Edits to a minibinder against an actinomycete N-acetyltransferase

Target N-acetyltransferase: MSVSVREAPERKRFEVLVDDQVVGFAVYHVEDGRGAIPHTEVDPAHGGRGLASELVHTVLERARQREELILPYCPFVAAYIRKHSEYLDLVPIEERDTFGLSAVS

Starting 75-residue binder: DLTARIFRANEAFAEALAEAAGKDLEDFDGVVSWDPRYMPETYERYIENLPEPSEEVKRVIRDIFEEFLELESEL

Computed backbone of the complex, before any changes:
Amino acid sequence: MSVSVREAPERKRFEVLVDDQVVGFAVYHVEDGRGAIPHTEVDPAHGGRGLASELVHTVLERARQREELILPYCPFVAAYIRKHSEYLDLVPIEERDTFGLSAVS
Amino acid sequence: DLTARIFRANEAFAEALAEAAGKDLEDFDGVVSWDPRYMPETYERYIENLPEPSEEVKRVIRDIFEEFLELESEL
């Protein structure tokens, strides 16, 4: 089984693949210079393998490399950042209350 | 703030789904969405795929979904 994540900018999303088949994606589109992430999904048939976490990890690493702030409208992404606070700096400080991230240091 | 209320409702829904699957939210490989264009299809799809949620979980999910639709009315 091979797992990979790729950016598909023409579809405004990142995709997670298992054996070269897309089995999940995270919508990523730029709003006012920030990457909005409103939707994340993984096919339930592939659940329980950490695929959503690997997908989100890649999304956040690419945003960090591009120095692009993000808006984690998707609650899974916000929860991921809460657990992995090294990505907190990607969330604009004025938006952190909205996503339940103000108490994270 | 309307955005924060929508986020918390969606978070509560996602947590209920994860709980039904026996997972914490951060370990859950499911569909989690805030975008209004995905919300009704997302909720219907995941409710149909829950293995056997308790009646209380089903009610909570339904109530959150209905509140979510009310909050989206301005979108």

The site comprised the target's strand around H39–V42, its glycine-rich G47–G50 loop, and a patch around Y73, P75 and F76 bordered by helices. The binder met it with its first helix, a short strand and the flanking loops. All structures and changes in binding were computational predictions, with nothing measured in the laboratory. Each mutant was made from, and compared with, the best design so far, called the incumbent. Residues below are the binder's unless marked as the target's.

A4T+L25I+D29L+S33V replaced residues spread across the interface. A4 had touched target T98, and L25 target P75 and A79; D29 had hydrogen-bonded to the target's G48–A52 backbone, and S33 to target H39. The predicted effect was negative, and the binder could not be placed reliably. Leucine cannot reproduce aspartate's side-chain hydrogen bonds, a plausible cause, though no edit was isolated.

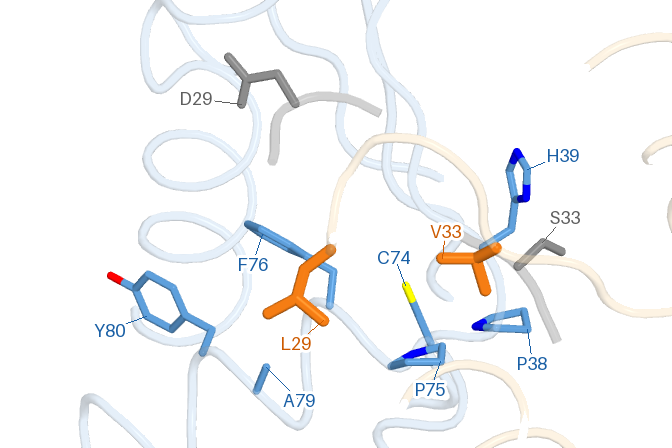
D29L and S33V laid onto the earlier pose near target H39, P75 and F76, with old side chains gray, new ones orange and target residues blue. In every panel, a dashed line is a polar contact in that particular model; some don't hold up in repeat predictions, and the text doesn't count them.

In V31H+W34M+N49I, the valine had lain against target E41, the tryptophan had met target Y73 and bonded backbone to backbone with target P38, and the asparagine had grazed target P44. This mutant had a negative predicted effect and an uncertain docking position. Losing a strand-favoring valine or a broad aromatic surface may have contributed.

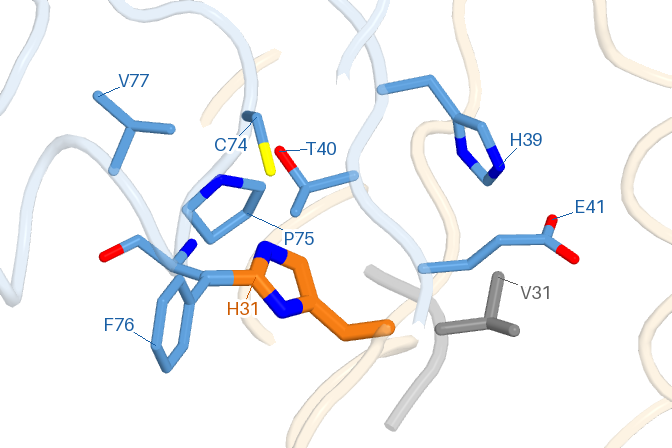
V31H beside target H39, T40 and E41.

D1N removed the side-chain charge of a terminal residue that only brushed target T98. The predicted effect was neutral, so the starting design remained the incumbent. N1 made no lasting contact, suggesting that little depended on this position.

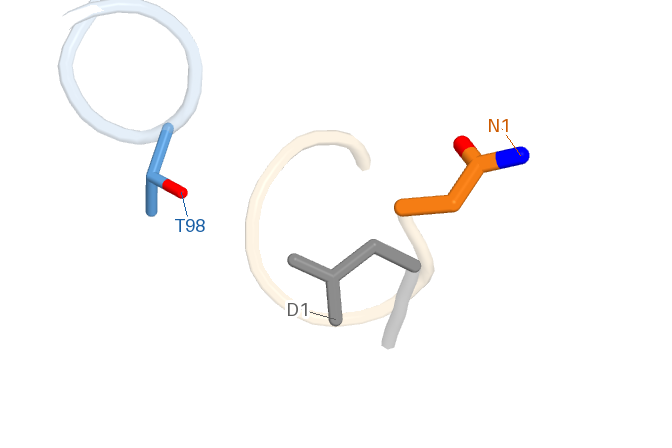
D1N near target T98.

E72R reversed a charge in the third helix, at a position without steady target contact. The predicted effect was positive, and the mutant became the incumbent. R72 also stayed off the target, while L25 gained contact with target F76 and T3 lost contact with target Y73. These shifts did not clearly explain the gain.

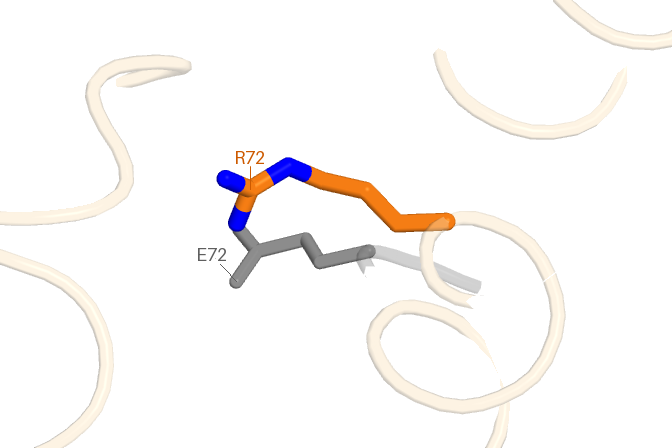
E72R, with no target residue close enough to draw.

S33E put a longer, charged side chain in place of the strand serine that hydrogen-bonded to target H39. Its predicted effect was negative. No dependable complex emerged; glutamate may have been too long to fit against the histidine as serine did.

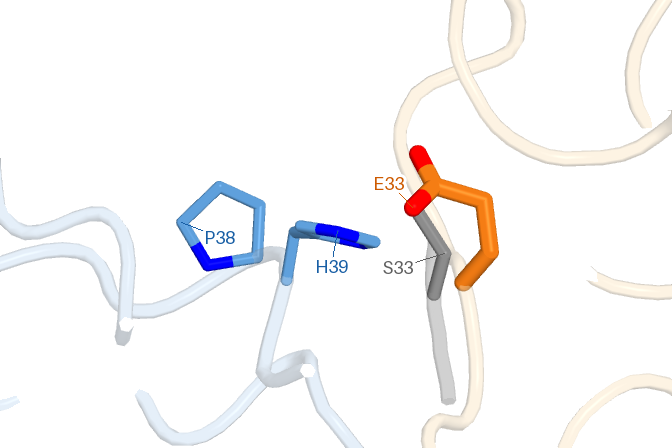
S33E beside target P38 and H39.

E11I replaced a first-helix glutamate that rested on target P75 and, in the starting design, had formed a salt bridge with target R82. The predicted effect was strongly negative, leaving the binding mode unresolved. A β-branched hydrocarbon probably suited both the helix and the nearby arginine less well than glutamate.

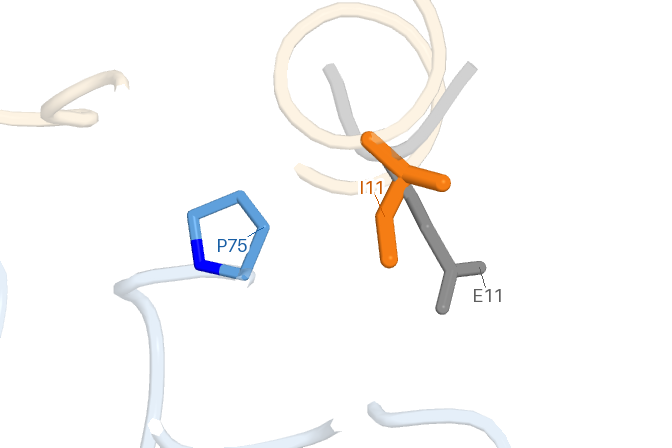
E11I next to target P75.

T3R lengthened a first-helix residue that touched target T98. With a positive predicted effect, it was carried forward. R3 kept that contact, hydrogen-bonded to target Y73 and formed a salt bridge with target E95, although A4 loosened from target T98. Arginine's length and charge apparently brought new polar partners within reach.

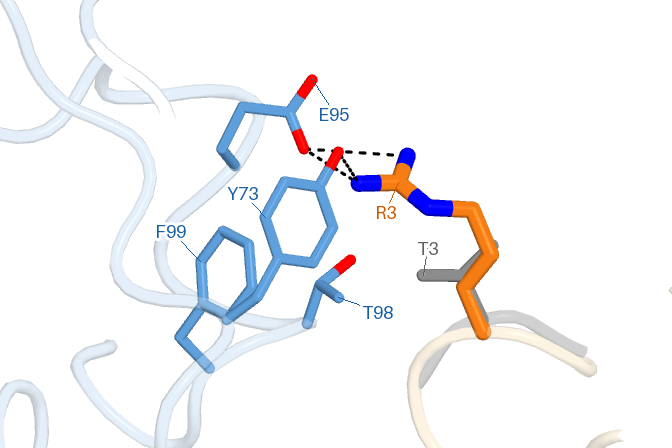
T3R among target Y73, E95, T98 and F99.

S33A removed the hydroxyl that bonded to target H39. Here the predicted effect was negative. A33 still touched the histidine but without the hydrogen bond, and G30 lost a backbone bond that the incumbent made with target V42; N49 gained contact with target P44. Together with S33E, this suggested that the position needed a side chain both small and polar.

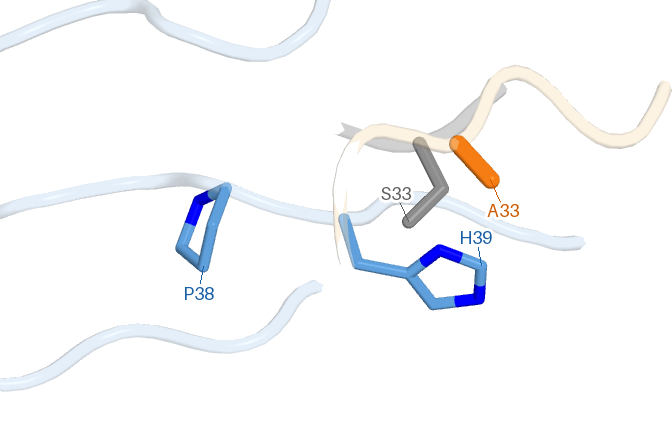
S33A beside target P38 and H39.

W34G+Y38Q+Y46I replaced three aromatic residues. W34 had lain against target P38 and Y73, and Y38 against target H39, while Y46 had touched target P44 and hydrogen-bonded to the backbone of target V42. The combination was negative in predicted effect. G34 kept only the backbone bond to target P38, Q38 scarcely reached target H39, and I46 made no steady contact. Although A4 regained target T98, the lost aromatic packing probably mattered more.

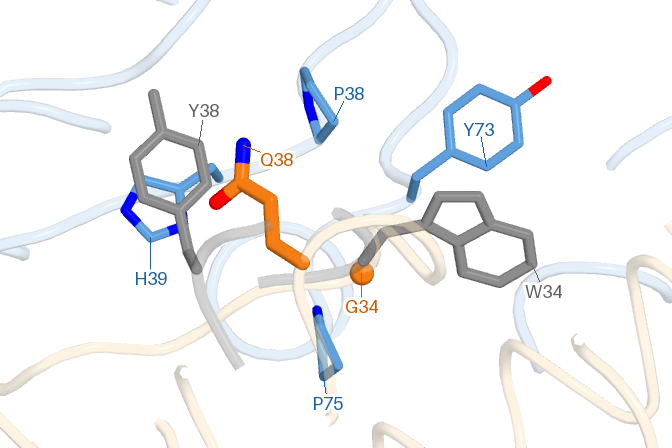
W34G and Y38Q with target P38, H39 and Y73.

E26A+V31S+V32F altered the strand and the preceding loop. E26 had contacted target S53, A79 and K83, and V31 target E41; V32 had paired with the backbone of target T40 and nestled against target C74, P75 and F76. The predicted effect was positive, and all three edits were kept. A26 and S31 retained their predecessors' contacts. F32 held target T40 and P75 and added a hydrogen bond from its backbone to target H39. Elsewhere, A14, D29 and R45 gained packing against target P75, L51 and P44, respectively, while E11 and L25 left target P75. The larger ring may have reseated the interface, but its contribution was not isolated.

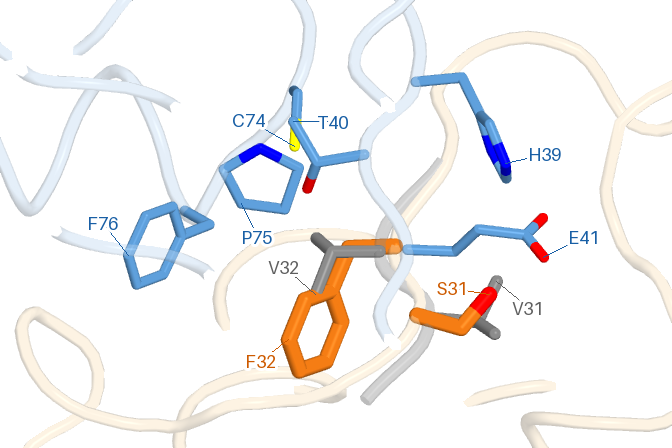
V32F and V31S with target H39–E41 and C74–F76.

Of the residues replaced in F28M+E52D+I64G, only F28 had reached the target, lightly touching its A52 and F76. A positive predicted effect made this mutant the incumbent. M28 touched the same residues just as lightly, and D52 and G64 made no steady contact. S31 loosened from target E41, as did R45 and Y46 from target P44, so the contacts did not account for the improvement.

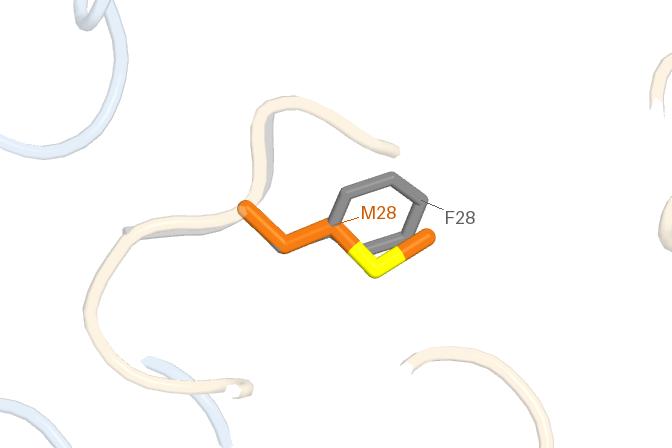
F28M, with no target residue within drawing range.

F7E+M28F+F32L+Y38V changed F7, which sat among target Y73, P75, A78 and F99, and the lightly engaged M28. It also replaced F32, by then against target P75 and F76, and Y38, against target F25, V27 and H39. The predicted effect was large and negative, with no trustworthy placement of the binder. A charge in the hydrophobic surroundings of F7 was a likely liability, as was the loss of rings at 32 and 38.

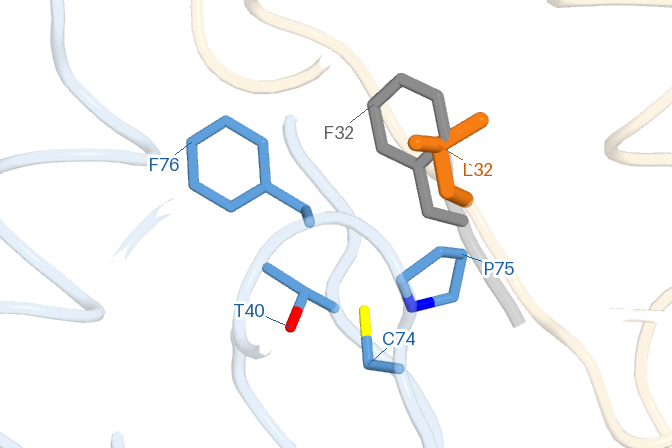
F32L near target T40, C74, P75 and F76.

D1S+E19R+E41K+D63E involved only binder residues that lacked steady target contact. Its predicted effect was positive, and the edits passed into the incumbent. None of the new residues engaged the target either. The binder became less negatively charged, but the contacts offered no explanation.

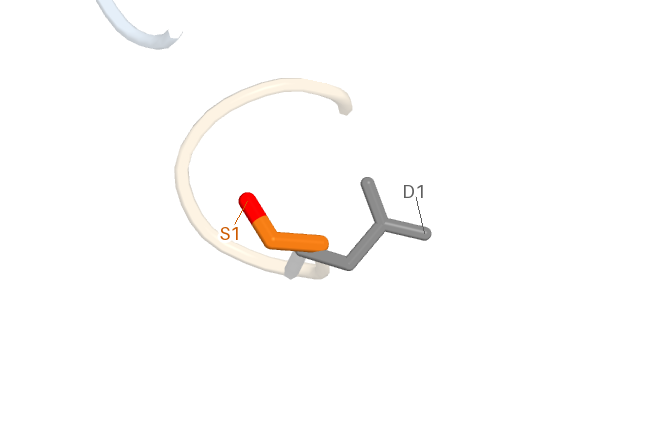
D1S, with no target residue near enough to show.

In A4Y+E11Q+D29L, the alanine had skimmed target T98, the glutamate had formed a salt bridge with target R82, and the aspartate had bonded to the target's G48–A52 backbone. A strongly negative predicted effect followed, and the complex was poorly defined. Removing both carboxylates probably cost their polar interactions, though the bulky tyrosine could also have interfered.

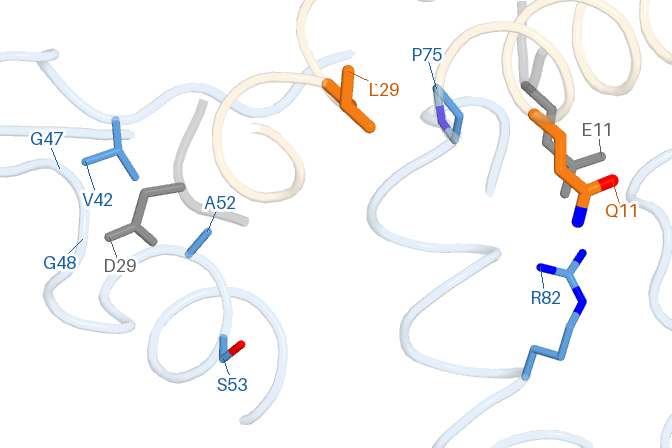
D29L and E11Q laid onto the earlier pose, with target G47, G48, A52 and R82.

A4E+F7L+D29V changed the same alanine and aspartate, together with the phenylalanine lying against target Y73, P75, A78 and F99. The predicted effect was again strongly negative, and no contacts could be assigned reliably. Every mutant replacing D29 had fared worse, consistent with a target loop whose backbone NH groups cradle a carboxylate, although each carried other edits.

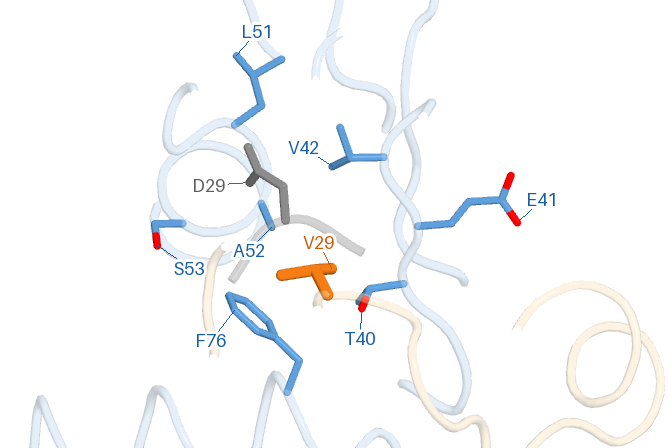
D29V laid onto the earlier pose, with target V42, L51, A52 and S53.

R3I+S31V+F32A replaced the arginine bonded to target Y73 and E95, a serine in glancing contact with target H39–E41, and the ring on target P75 and F76. The predicted effect was negative by a wide margin. I3 only grazed target Y73 and T98, V31 had no steady contact, and A32 kept target P75 but lost its backbone bonds. Among other shifts, G30 lost its bond to target V42. Weaker strand pairing and the missing salt bridge were both plausible causes.

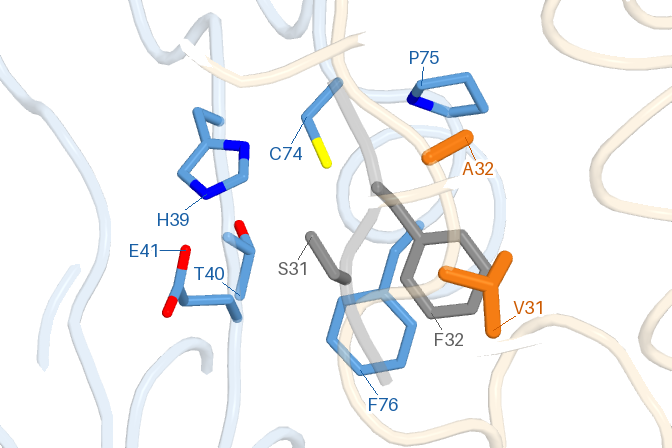
F32A and S31V with target H39, T40, E41, P75 and F76.

R3E+F7Y+D35S reversed the charge paired with target E95, added a hydroxyl to the ring beside target P75 and F99, and shortened a residue that brushed target P38. This mutant had a strongly negative predicted effect, and its position on the target was uncertain. Repulsion from target E95 or burial of the hydroxyl may have been responsible.

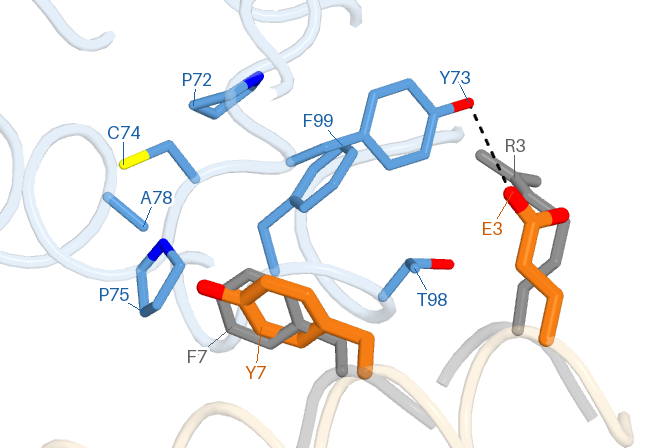
F7Y and R3E among target Y73, P75, A78, T98 and F99.

D27A removed a loop carboxylate that formed a salt bridge with target K83. The predicted effect was neutral, and the incumbent stood. A27 lightly touched target S53 and F76. The bridge apparently added little, as is common for ion pairs exposed to water.

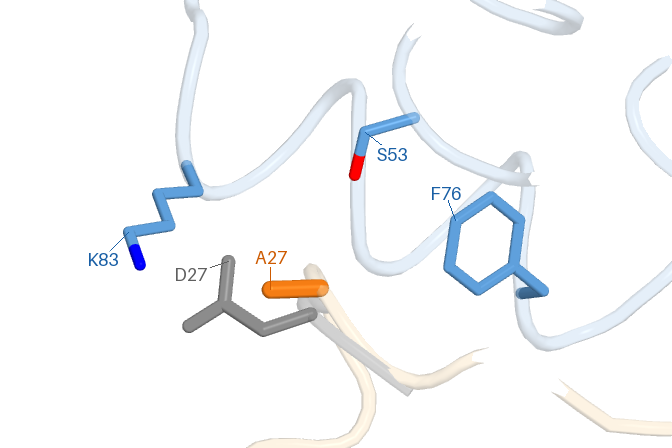
D27A near target S53, F76 and K83.

E67R reversed a third-helix charge that had no steady target partner. The predicted effect was strongly negative. R67 made no lasting contact and L25 gained packing against target P75 and F76, leaving the result unexplained. The contrast with E72R argued against any general benefit from positive charge.

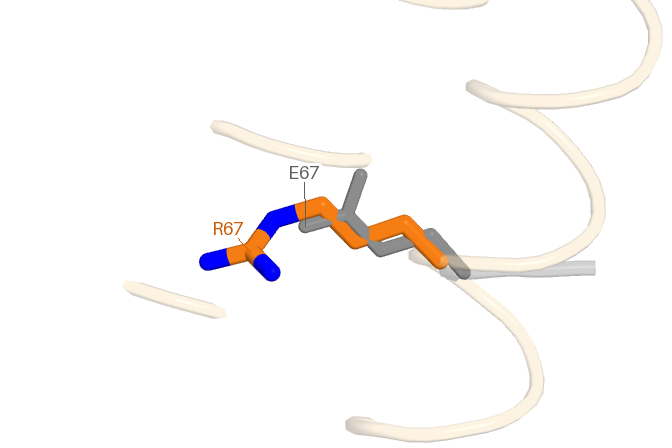
E67R, with no target residue close enough to appear.

The best design carried D1S+T3R+E19R+E26A+F28M+V31S+V32F+E41K+E52D+D63E+I64G+E72R. Relative to the start, the predicted effect was strongly positive, and the interface was modelled with confidence.

Final binder: SLRARIFRANEAFAEALARAAGKDLADMDGSFSWDPRYMPKTYERYIENLPDPSEEVKRVIREGFEEFLELRSEL

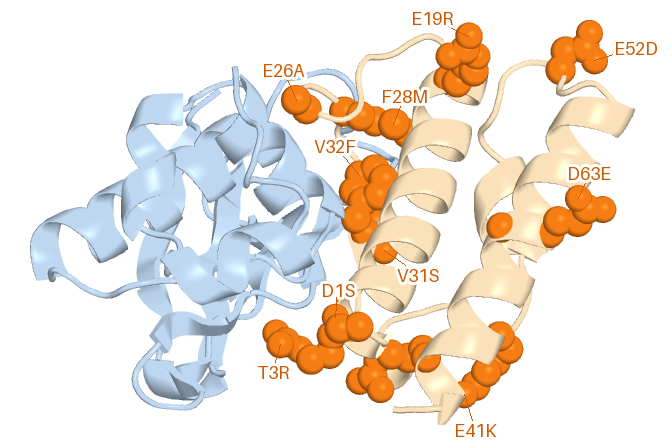
The final complex, with the target pale blue, the binder pale orange and side chains that differ from the start as orange spheres.

Against this target, the predictions favored an aspartate at 29 to meet the target's G48–A52 backbone, followed by a segment whose G30, F32 and W34 paired with the backbone of target V42, T40 and P38. They favored a small hydrogen-bonding serine at 33 for target H39, a long cation at 3 for target Y73 and E95, and glutamate at 11 near target R82. Aromatic residues supplied much of the packing: F7 and F32 around target P75, W34 on target P38 and Y73, and Y38 on target F25, V27 and H39. Single edits supported the preferences at 3, 11 and 33, whereas those for D29 and the rings rested on contacts and combined edits.

The predictions disfavored mutants that put hydrophobic residues at 11 or 29, shrank the central aromatic side chains, made position 7 polar, or replaced R3 or S33. The salt bridge at 27 appeared dispensable. Charge changes away from the interface moved predicted binding in both directions and were best judged case by case.